Researcher: The target is DNA-directed RNA polymerase subunit Rpo11 from Methanomicrobiales: MKLKLLELTDDKARILFEGEGNTYIDALATELIRDPQVDVAQRKQAFRFTDPELVVTTVGGRPPLLAITDAAKRLSGYAGEILSQMEALETA

The starting binder is an antibody Fv: VH: QITLKESGPTLVKPTQTLTLTCTVSGFSVADNSVNWIRQPPGKALEWLGVILPADIVAYNAAFMSRLTITKDNSKNQVVLTMNNMDPVDTATYYCARAPPGRGFKFFGYWGQGTLVTVSS VL: DIQMTQSPSSLSASVGDRVTITCKASQDIRNRLAWYQQKPGKAPKLLIYDASTLHTGVPDRFSGSGYGTDFTFTISSLQPEDIATYFCQQYRNIQLTFGQGTKLEIK

Predicted complex (target, then binder):
């Protein structure tokens, strides 16, 4: 996965995710919307047959890249919880 | 002290690929962003792109199809590659970074620059 | 892209004069503006960022102001060593753009 910044302002980020399917970006957008300082979080197609873009806007001075980082950490935490529970089942 | 220095060829023929290396000291490219900027003789500066920590890149949209910026953290180097050079690409090329703690989008430290001439 | 237009393209002034250069953005950039000084054959030197904040080590005869689209750079009392070209740069967005420059000469 390679990331390119297409837009970055104090309250907006638009990021191209090269080599990713839409499901991962949709999961990230869904998690972003849970942040009360995130106004918009959505996957966009810039052109037909291109890689997905994530568009995030923020309010209240929240940096959009920080919001994305925090959402990605939460998703990583969820995956870690699943892994721990599955490992516990293997030893039971 | 923070320093940056550009190196590479000073003469390139049209259609050839330009490769420039920025060697930095006083900071790590693993943790800090490095930008490339050029200045055609007698003209305004043009931002070309930036590489951030974790190899995230942004490019000037006008050059995006022929630019690649990469880095080697172990050598503390950033590399600019620009395909299909044309005489209008003749310019002084700089690498630069922001003042510490000031993001990455304006530039307190610059290399000395290297003039690249594109000519038959 | 956000276009930056400087005025004037060149000017001549005497030592001790107050010098004013303006920069206009094609759209709102808030205070995300830097000013640079460039002497012939040299890399640019950062003077001001965030429209009005002096960079470390810059003499206080340099100042900047503005918000939105209209920005002003001032040298309160011109010194001989201030002969240079001066540029604005916006960083509201990642597509960074520079003004065309103002060449400052001493009469």

Where do they meet?

Modeller: Along target strand residues L3 to L8 and loop residues T9 to D11. Binder residues carry H: or L: for the heavy or light chain, numbered sequentially; target residues have no prefix. CDR-H2 lies against L3 to L5, CDR-H3 meets L8, CDR-L3 spans E7 to D10, and CDR-L1 faces D10 and D11. All structures, and the effect of every edit, are computed predictions rather than measurements.

Researcher: What does the first trial, H:V57T+L:N93D, do?

Modeller: H:V57 rests against K4 and pairs with L5's backbone; L:N93 hydrogen-bonds to L8's backbone and touches T9. Together, the edits are predicted to improve binding and form the running best. H:T57 trades the K4 contact for a backbone bond with L3, L:D93 keeps its contacts despite nearby acidic E7, and H:K105 settles against L8. Longer strand pairing may help, though neither edit is isolated.

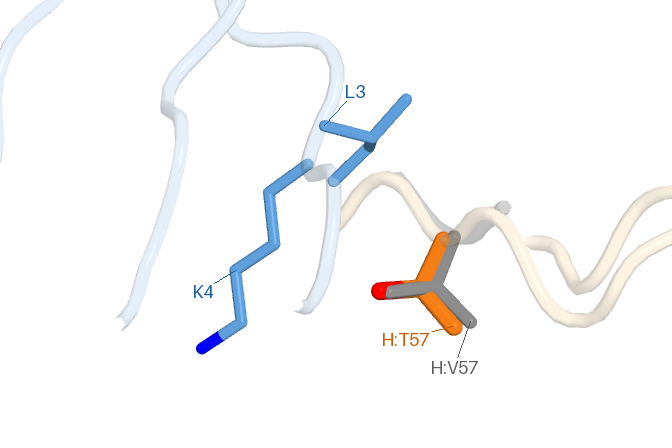
H:V57T is shown near L3 and K4, with the old side chain gray, the new one orange and target residues blue. Dashes in these pictures mark polar contacts in a single prediction; a bond that most other predictions lack is treated as absent in the text.

Researcher: Building on that, what about H:F106E+L:R30S?

Modeller: H:F106 has no stable target contact, while L:R30 forms salt bridges with D10 and D11. Predicted binding hardly changes, so the running best stays. Neither new residue engages the target, and L:R92 also loses a bridge to D11, suggesting these charge pairs are dispensable.

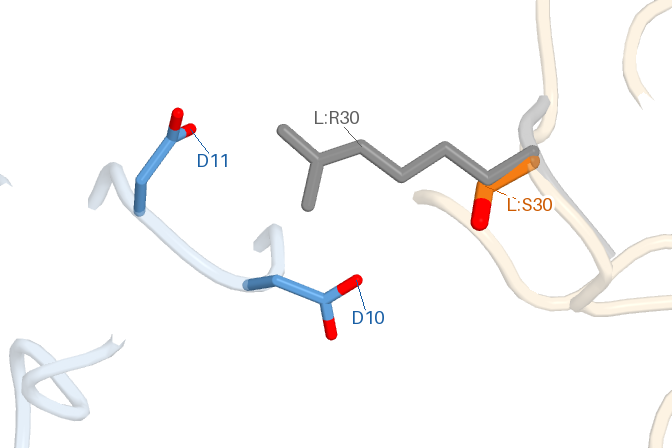
L:R30S is shown with target D10 and D11.

Researcher: And H:S33A+L:Y91H?

Modeller: Neither original residue consistently reaches the target. The modelled interaction gets stronger, and both edits are kept. The replacements make no lasting contact either, although L:I94 now nestles against L8. The effect may be indirect, perhaps through loop shape.

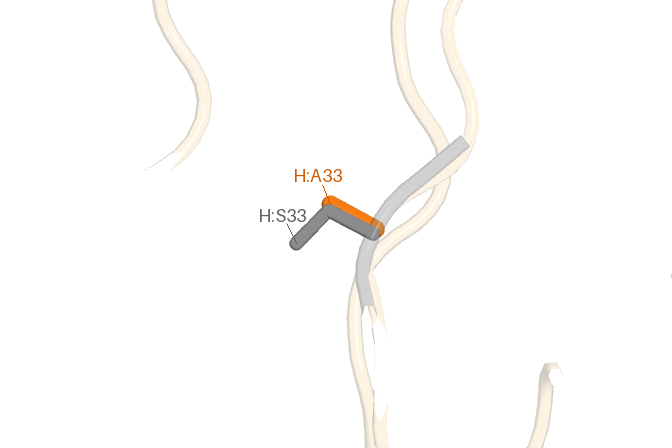
H:S33A is shown, with no target residue close enough to draw.

Researcher: How does H:A58Y+L:R30K fare?

Modeller: H:A58 sits against L5, and L:R30 pairs with D10 and D11. This trial is expected to reduce affinity sharply. No reliable binding arrangement emerges. Tyrosine may be too bulky for alanine's place, though the lysine could contribute.

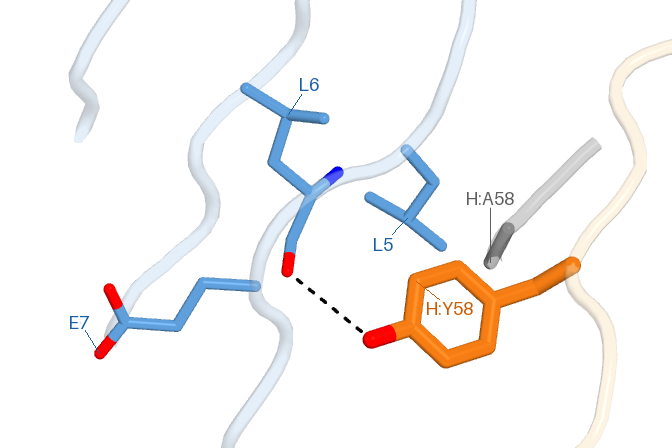
H:A58Y is shown with target L5, L6 and E7.

Researcher: What happens with L:R92I+L:Q95G?

Modeller: L:R92 touches T9 and bridges to D10 and D11; L:Q95 grazes L6. The pair is predicted to be harmless, without benefit, and is not kept. L:I92 only brushes the target and H:I56 loses contact with L5, while L:I94 gains L5 and L6 but gives up its backbone bond with L8. Gains and losses may cancel.

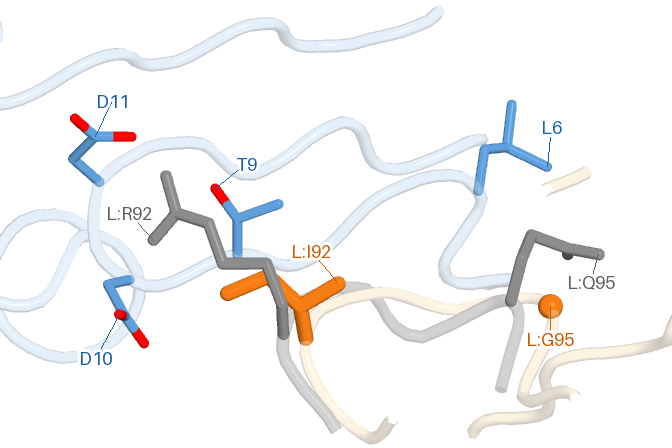
L:R92I+L:Q95G is shown with target L6, T9, D10 and D11.

Researcher: What about L:D93R?

Modeller: L:D93 hydrogen-bonds to L8's backbone and leans on T9. The modelled interaction gets much weaker. Arginine gains a salt bridge with E7 but loses the L8 bond, and H:K105 also lets go of L8. Those L8 contacts seem to matter more than matching E7's charge.

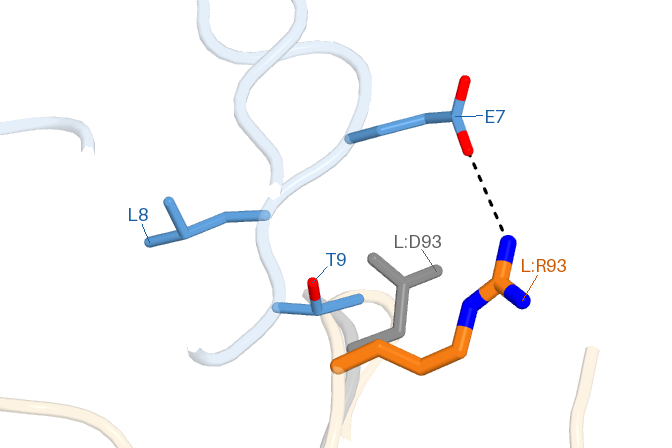
L:D93R is shown with target E7, L8 and T9.

Researcher: And L:D93G?

Modeller: This removes the same aspartate side chain from beside L8 and T9. It is predicted to impair binding. Glycine only skims both residues, and L:R92 loses its D11 bridge. The missing hydrogen bond or a floppier loop could be responsible.

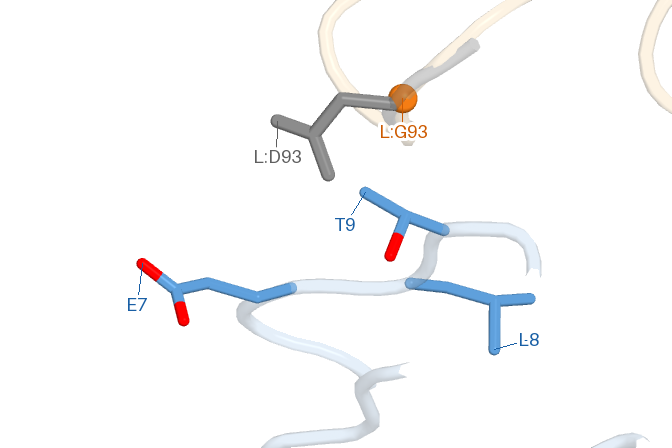
L:D93G is shown with target E7, L8 and T9.

Researcher: What does H:A58L+L:D93G give?

Modeller: The alanine contacts L5, and the aspartate L8 and T9. The combination is predicted to be very harmful, and the complex cannot be modelled with confidence. Since glycine alone costs less, leucine probably adds to the damage, perhaps by crowding L5.

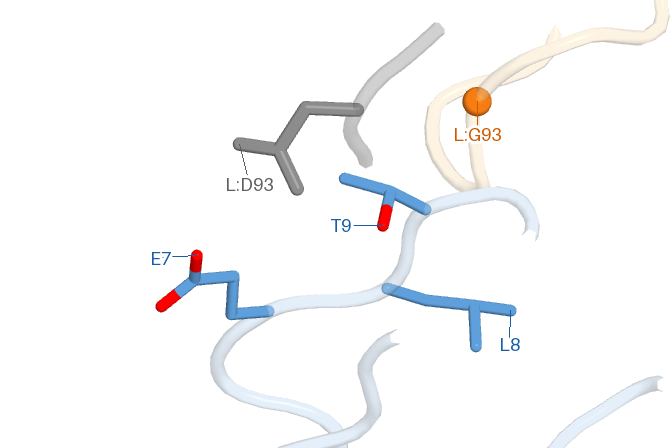
L:D93G is shown beside target E7, L8 and T9.

Researcher: And H:I56N+H:A58V?

Modeller: H:I56 lies across L3 and L5, and H:A58 adjoins L5. These edits are expected to reduce affinity greatly, leaving the binder's placement uncertain. Polar asparagine may suit those leucines poorly, and branched valine may need too much room.

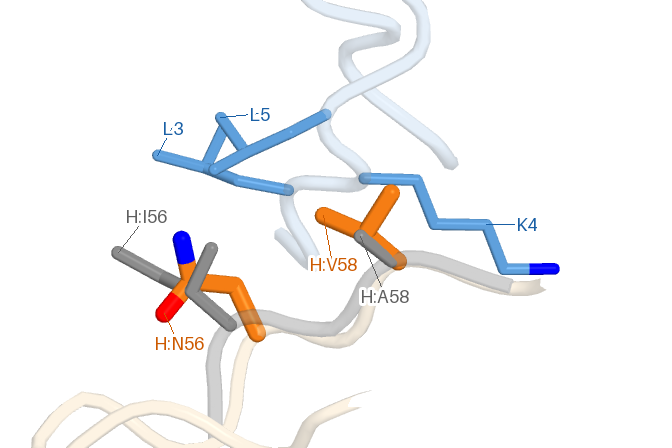
H:I56N+H:A58V is laid onto the earlier design's pose, with target L3, L4's position occupied by K4, and L5.

Researcher: What does L:R92Y do?

Modeller: The arginine contacts T9 and forms salt bridges with D10 and D11. The edit is expected to enhance affinity and joins the running best. Tyrosine lies against T9 and D10 without those bridges. Its broad ring may cover this loop in a way the smaller isoleucine cannot.

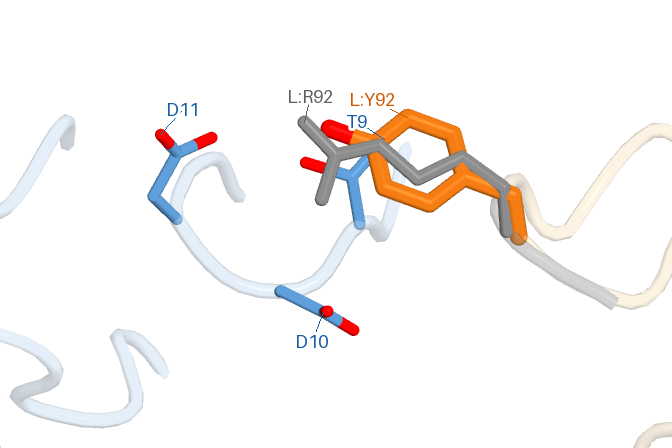
L:R92Y is shown with target T9, D10 and D11.

Researcher: On that background, how does L:D93K fare?

Modeller: L:D93 still holds L8's backbone and touches T9. Lysine is predicted to impair binding severely. Like arginine, it bridges to E7, while both it and H:K105 lack the hydrogen bonds to L8. Again, a short hydrogen-bonding side chain seems to fit better.

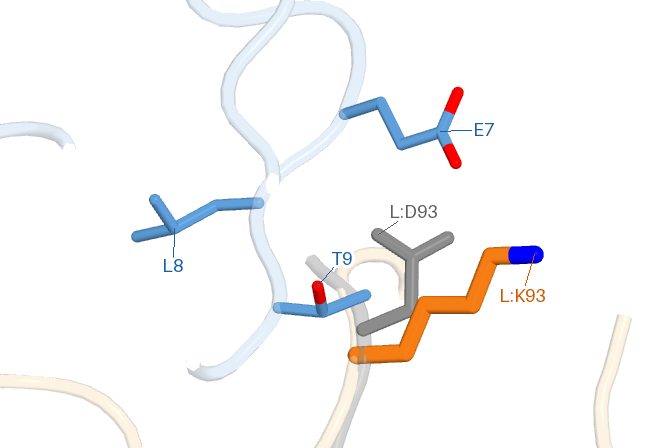
L:D93K is shown with target E7, L8 and T9.

Researcher: What about H:I56R+H:F104L?

Modeller: H:I56 covers L3 and L5, and H:F104 presses against L8. The modelled interaction gets far weaker, with no dependable structure to inspect. Placing a charge among leucines or removing the aromatic ring could each be costly.

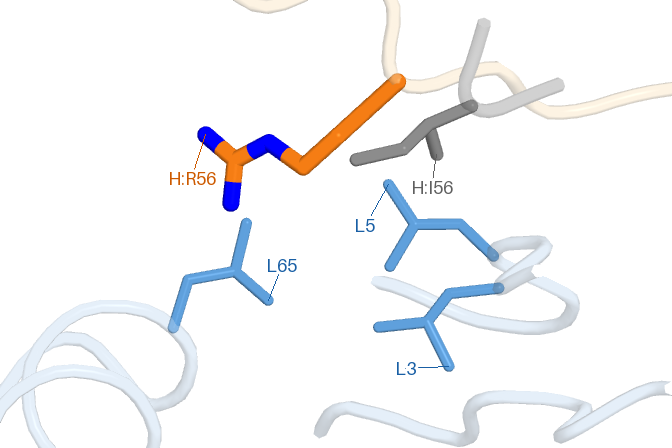
H:I56R is shown with target L3, L5 and L65.

Researcher: And L:Y92F+L:I94R?

Modeller: L:Y92 touches T9 and D10; L:I94 lies against E7 and L8 and pairs with L8's backbone. This trial is predicted to be very harmful, and the new contacts are unresolved. Arginine beside hydrophobic L8 is a plausible cause, but losing tyrosine's hydroxyl is not tested separately.

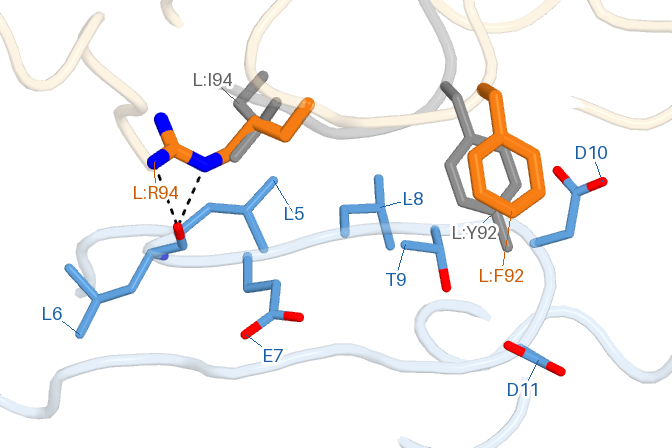
L:Y92F+L:I94R is shown with target residues L5 through D11.

Researcher: What comes of H:T57R+L:I94L?

Modeller: H:T57 makes backbone bonds with L3 and L5, while L:I94 contacts E7 and L8. The pair is expected to reduce affinity substantially. H:R57 loses the L3 bond and approaches positively charged K2. L:L94 keeps its contacts and adds L5, but L:D93 loses its L8 bond and sits near E7. Charge repulsion and disturbed hydrogen bonding may both contribute.

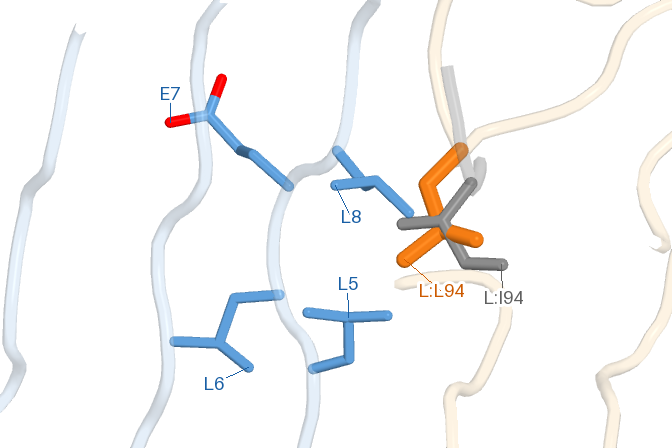
L:I94L is shown with target L5, L6, E7 and L8.

Researcher: How about H:Y59F?

Modeller: H:Y59 rests on K4. The modelled interaction stays about as strong, and the running best keeps tyrosine. Phenylalanine makes the same contact, suggesting the hydroxyl adds little.

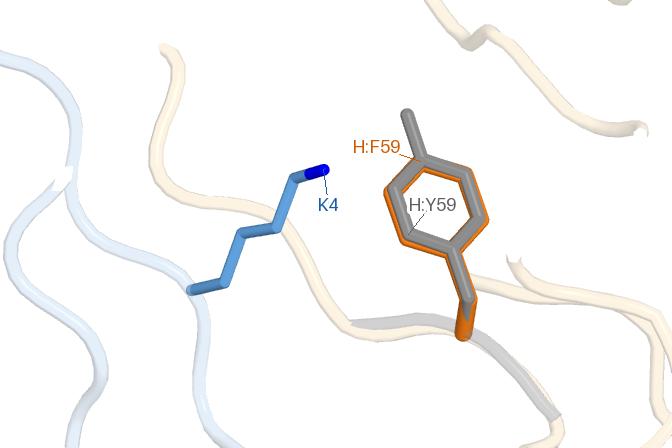
H:Y59F is shown with target K4.

Researcher: And H:L52V+H:T57K?

Modeller: H:L52 just reaches L5, and H:T57 pairs with L3 and L5. These edits are predicted to impair binding. Valine has no lasting contact, and lysine retains only the L5 bond. As with arginine, a long positive side chain may disturb pairing with L3, though neither is tested alone.

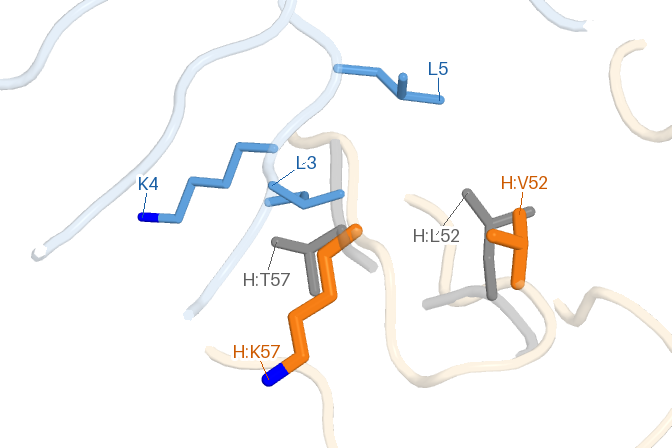
H:L52V+H:T57K is shown with target L3, K4 and L5.

Researcher: What does H:L52W+L:D93L do?

Modeller: H:L52 lightly contacts L5, while L:D93 engages L8 and T9. The modelled interaction becomes much weaker, and no trustworthy arrangement is found. Leucine's side chain cannot hydrogen-bond and tryptophan may crowd the interface, but their effects cannot be separated.

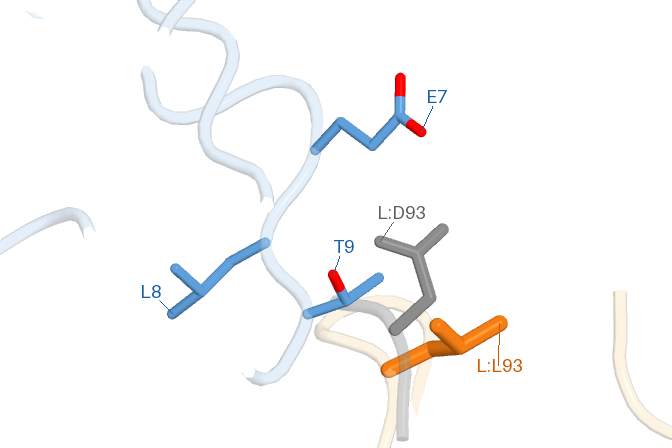
L:D93L is shown with target E7, L8 and T9.

Researcher: And H:A58M?

Modeller: H:A58 tucks against L5. This single edit is predicted to be highly harmful, leaving the binding geometry uncertain. Together with the tyrosine, leucine and valine trials, it suggests there is room only for a small side chain.

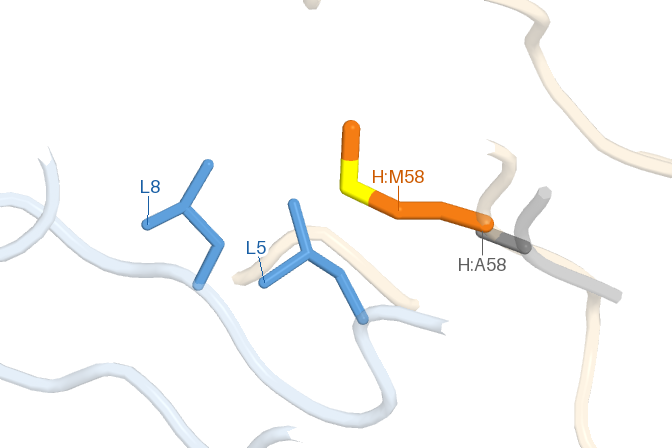
H:A58M is shown with target L5 and L8.

Researcher: Which design is best overall?

Modeller: The one carrying H:S33A+H:V57T+L:Y91H+L:R92Y+L:N93D. It is predicted to bind far more strongly than the start, with a confidently modelled interface. Its sequence is: VH: QITLKESGPTLVKPTQTLTLTCTVSGFSVADNAVNWIRQPPGKALEWLGVILPADITAYNAAFMSRLTITKDNSKNQVVLTMNNMDPVDTATYYCARAPPGRGFKFFGYWGQGTLVTVSS VL: DIQMTQSPSSLSASVGDRVTITCKASQDIRNRLAWYQQKPGKAPKLLIYDASTLHTGVPDRFSGSGYGTDFTFTISSLQPEDIATYFCQQHYDIQLTFGQGTKLEIK

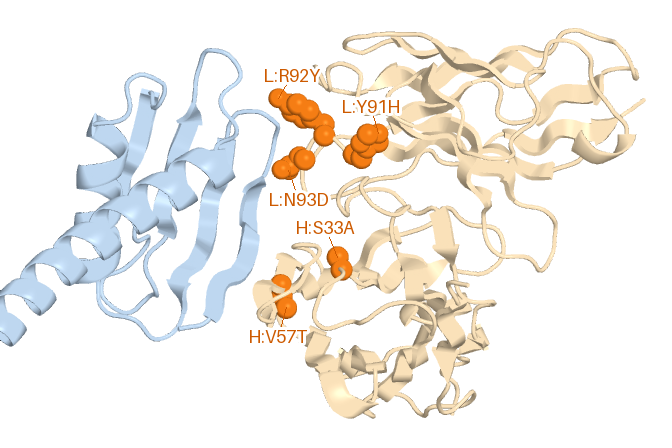
The final complex is shown with the target pale blue, the binder pale orange and side chains that differ from the start as orange spheres.

Researcher: What does this target want from a binder?

Modeller: The predictions favor hydrogen bonds to its strand backbone: from H:T57 to L3 and L5, and from H:K105, L:D93 and L:I94 to L8. Around these, they favor hydrophobic cover for the target's leucines from H:I56, H:F104 and L:I94, although those positions change only in paired edits. They also favor small alanine at H:58, a short polar residue such as aspartate at L:93, and tyrosine at L:92 against T9 and D10. Either tyrosine or phenylalanine serves at H:59. L:R30 and L:R32 complement the acidic loop, though L:R30 appears replaceable.

The predictions argue against enlarging H:58, putting glycine at L:93, or placing arginine or lysine there to reach E7. Less certainly, they disfavor long positive side chains at H:56, H:57 and L:94.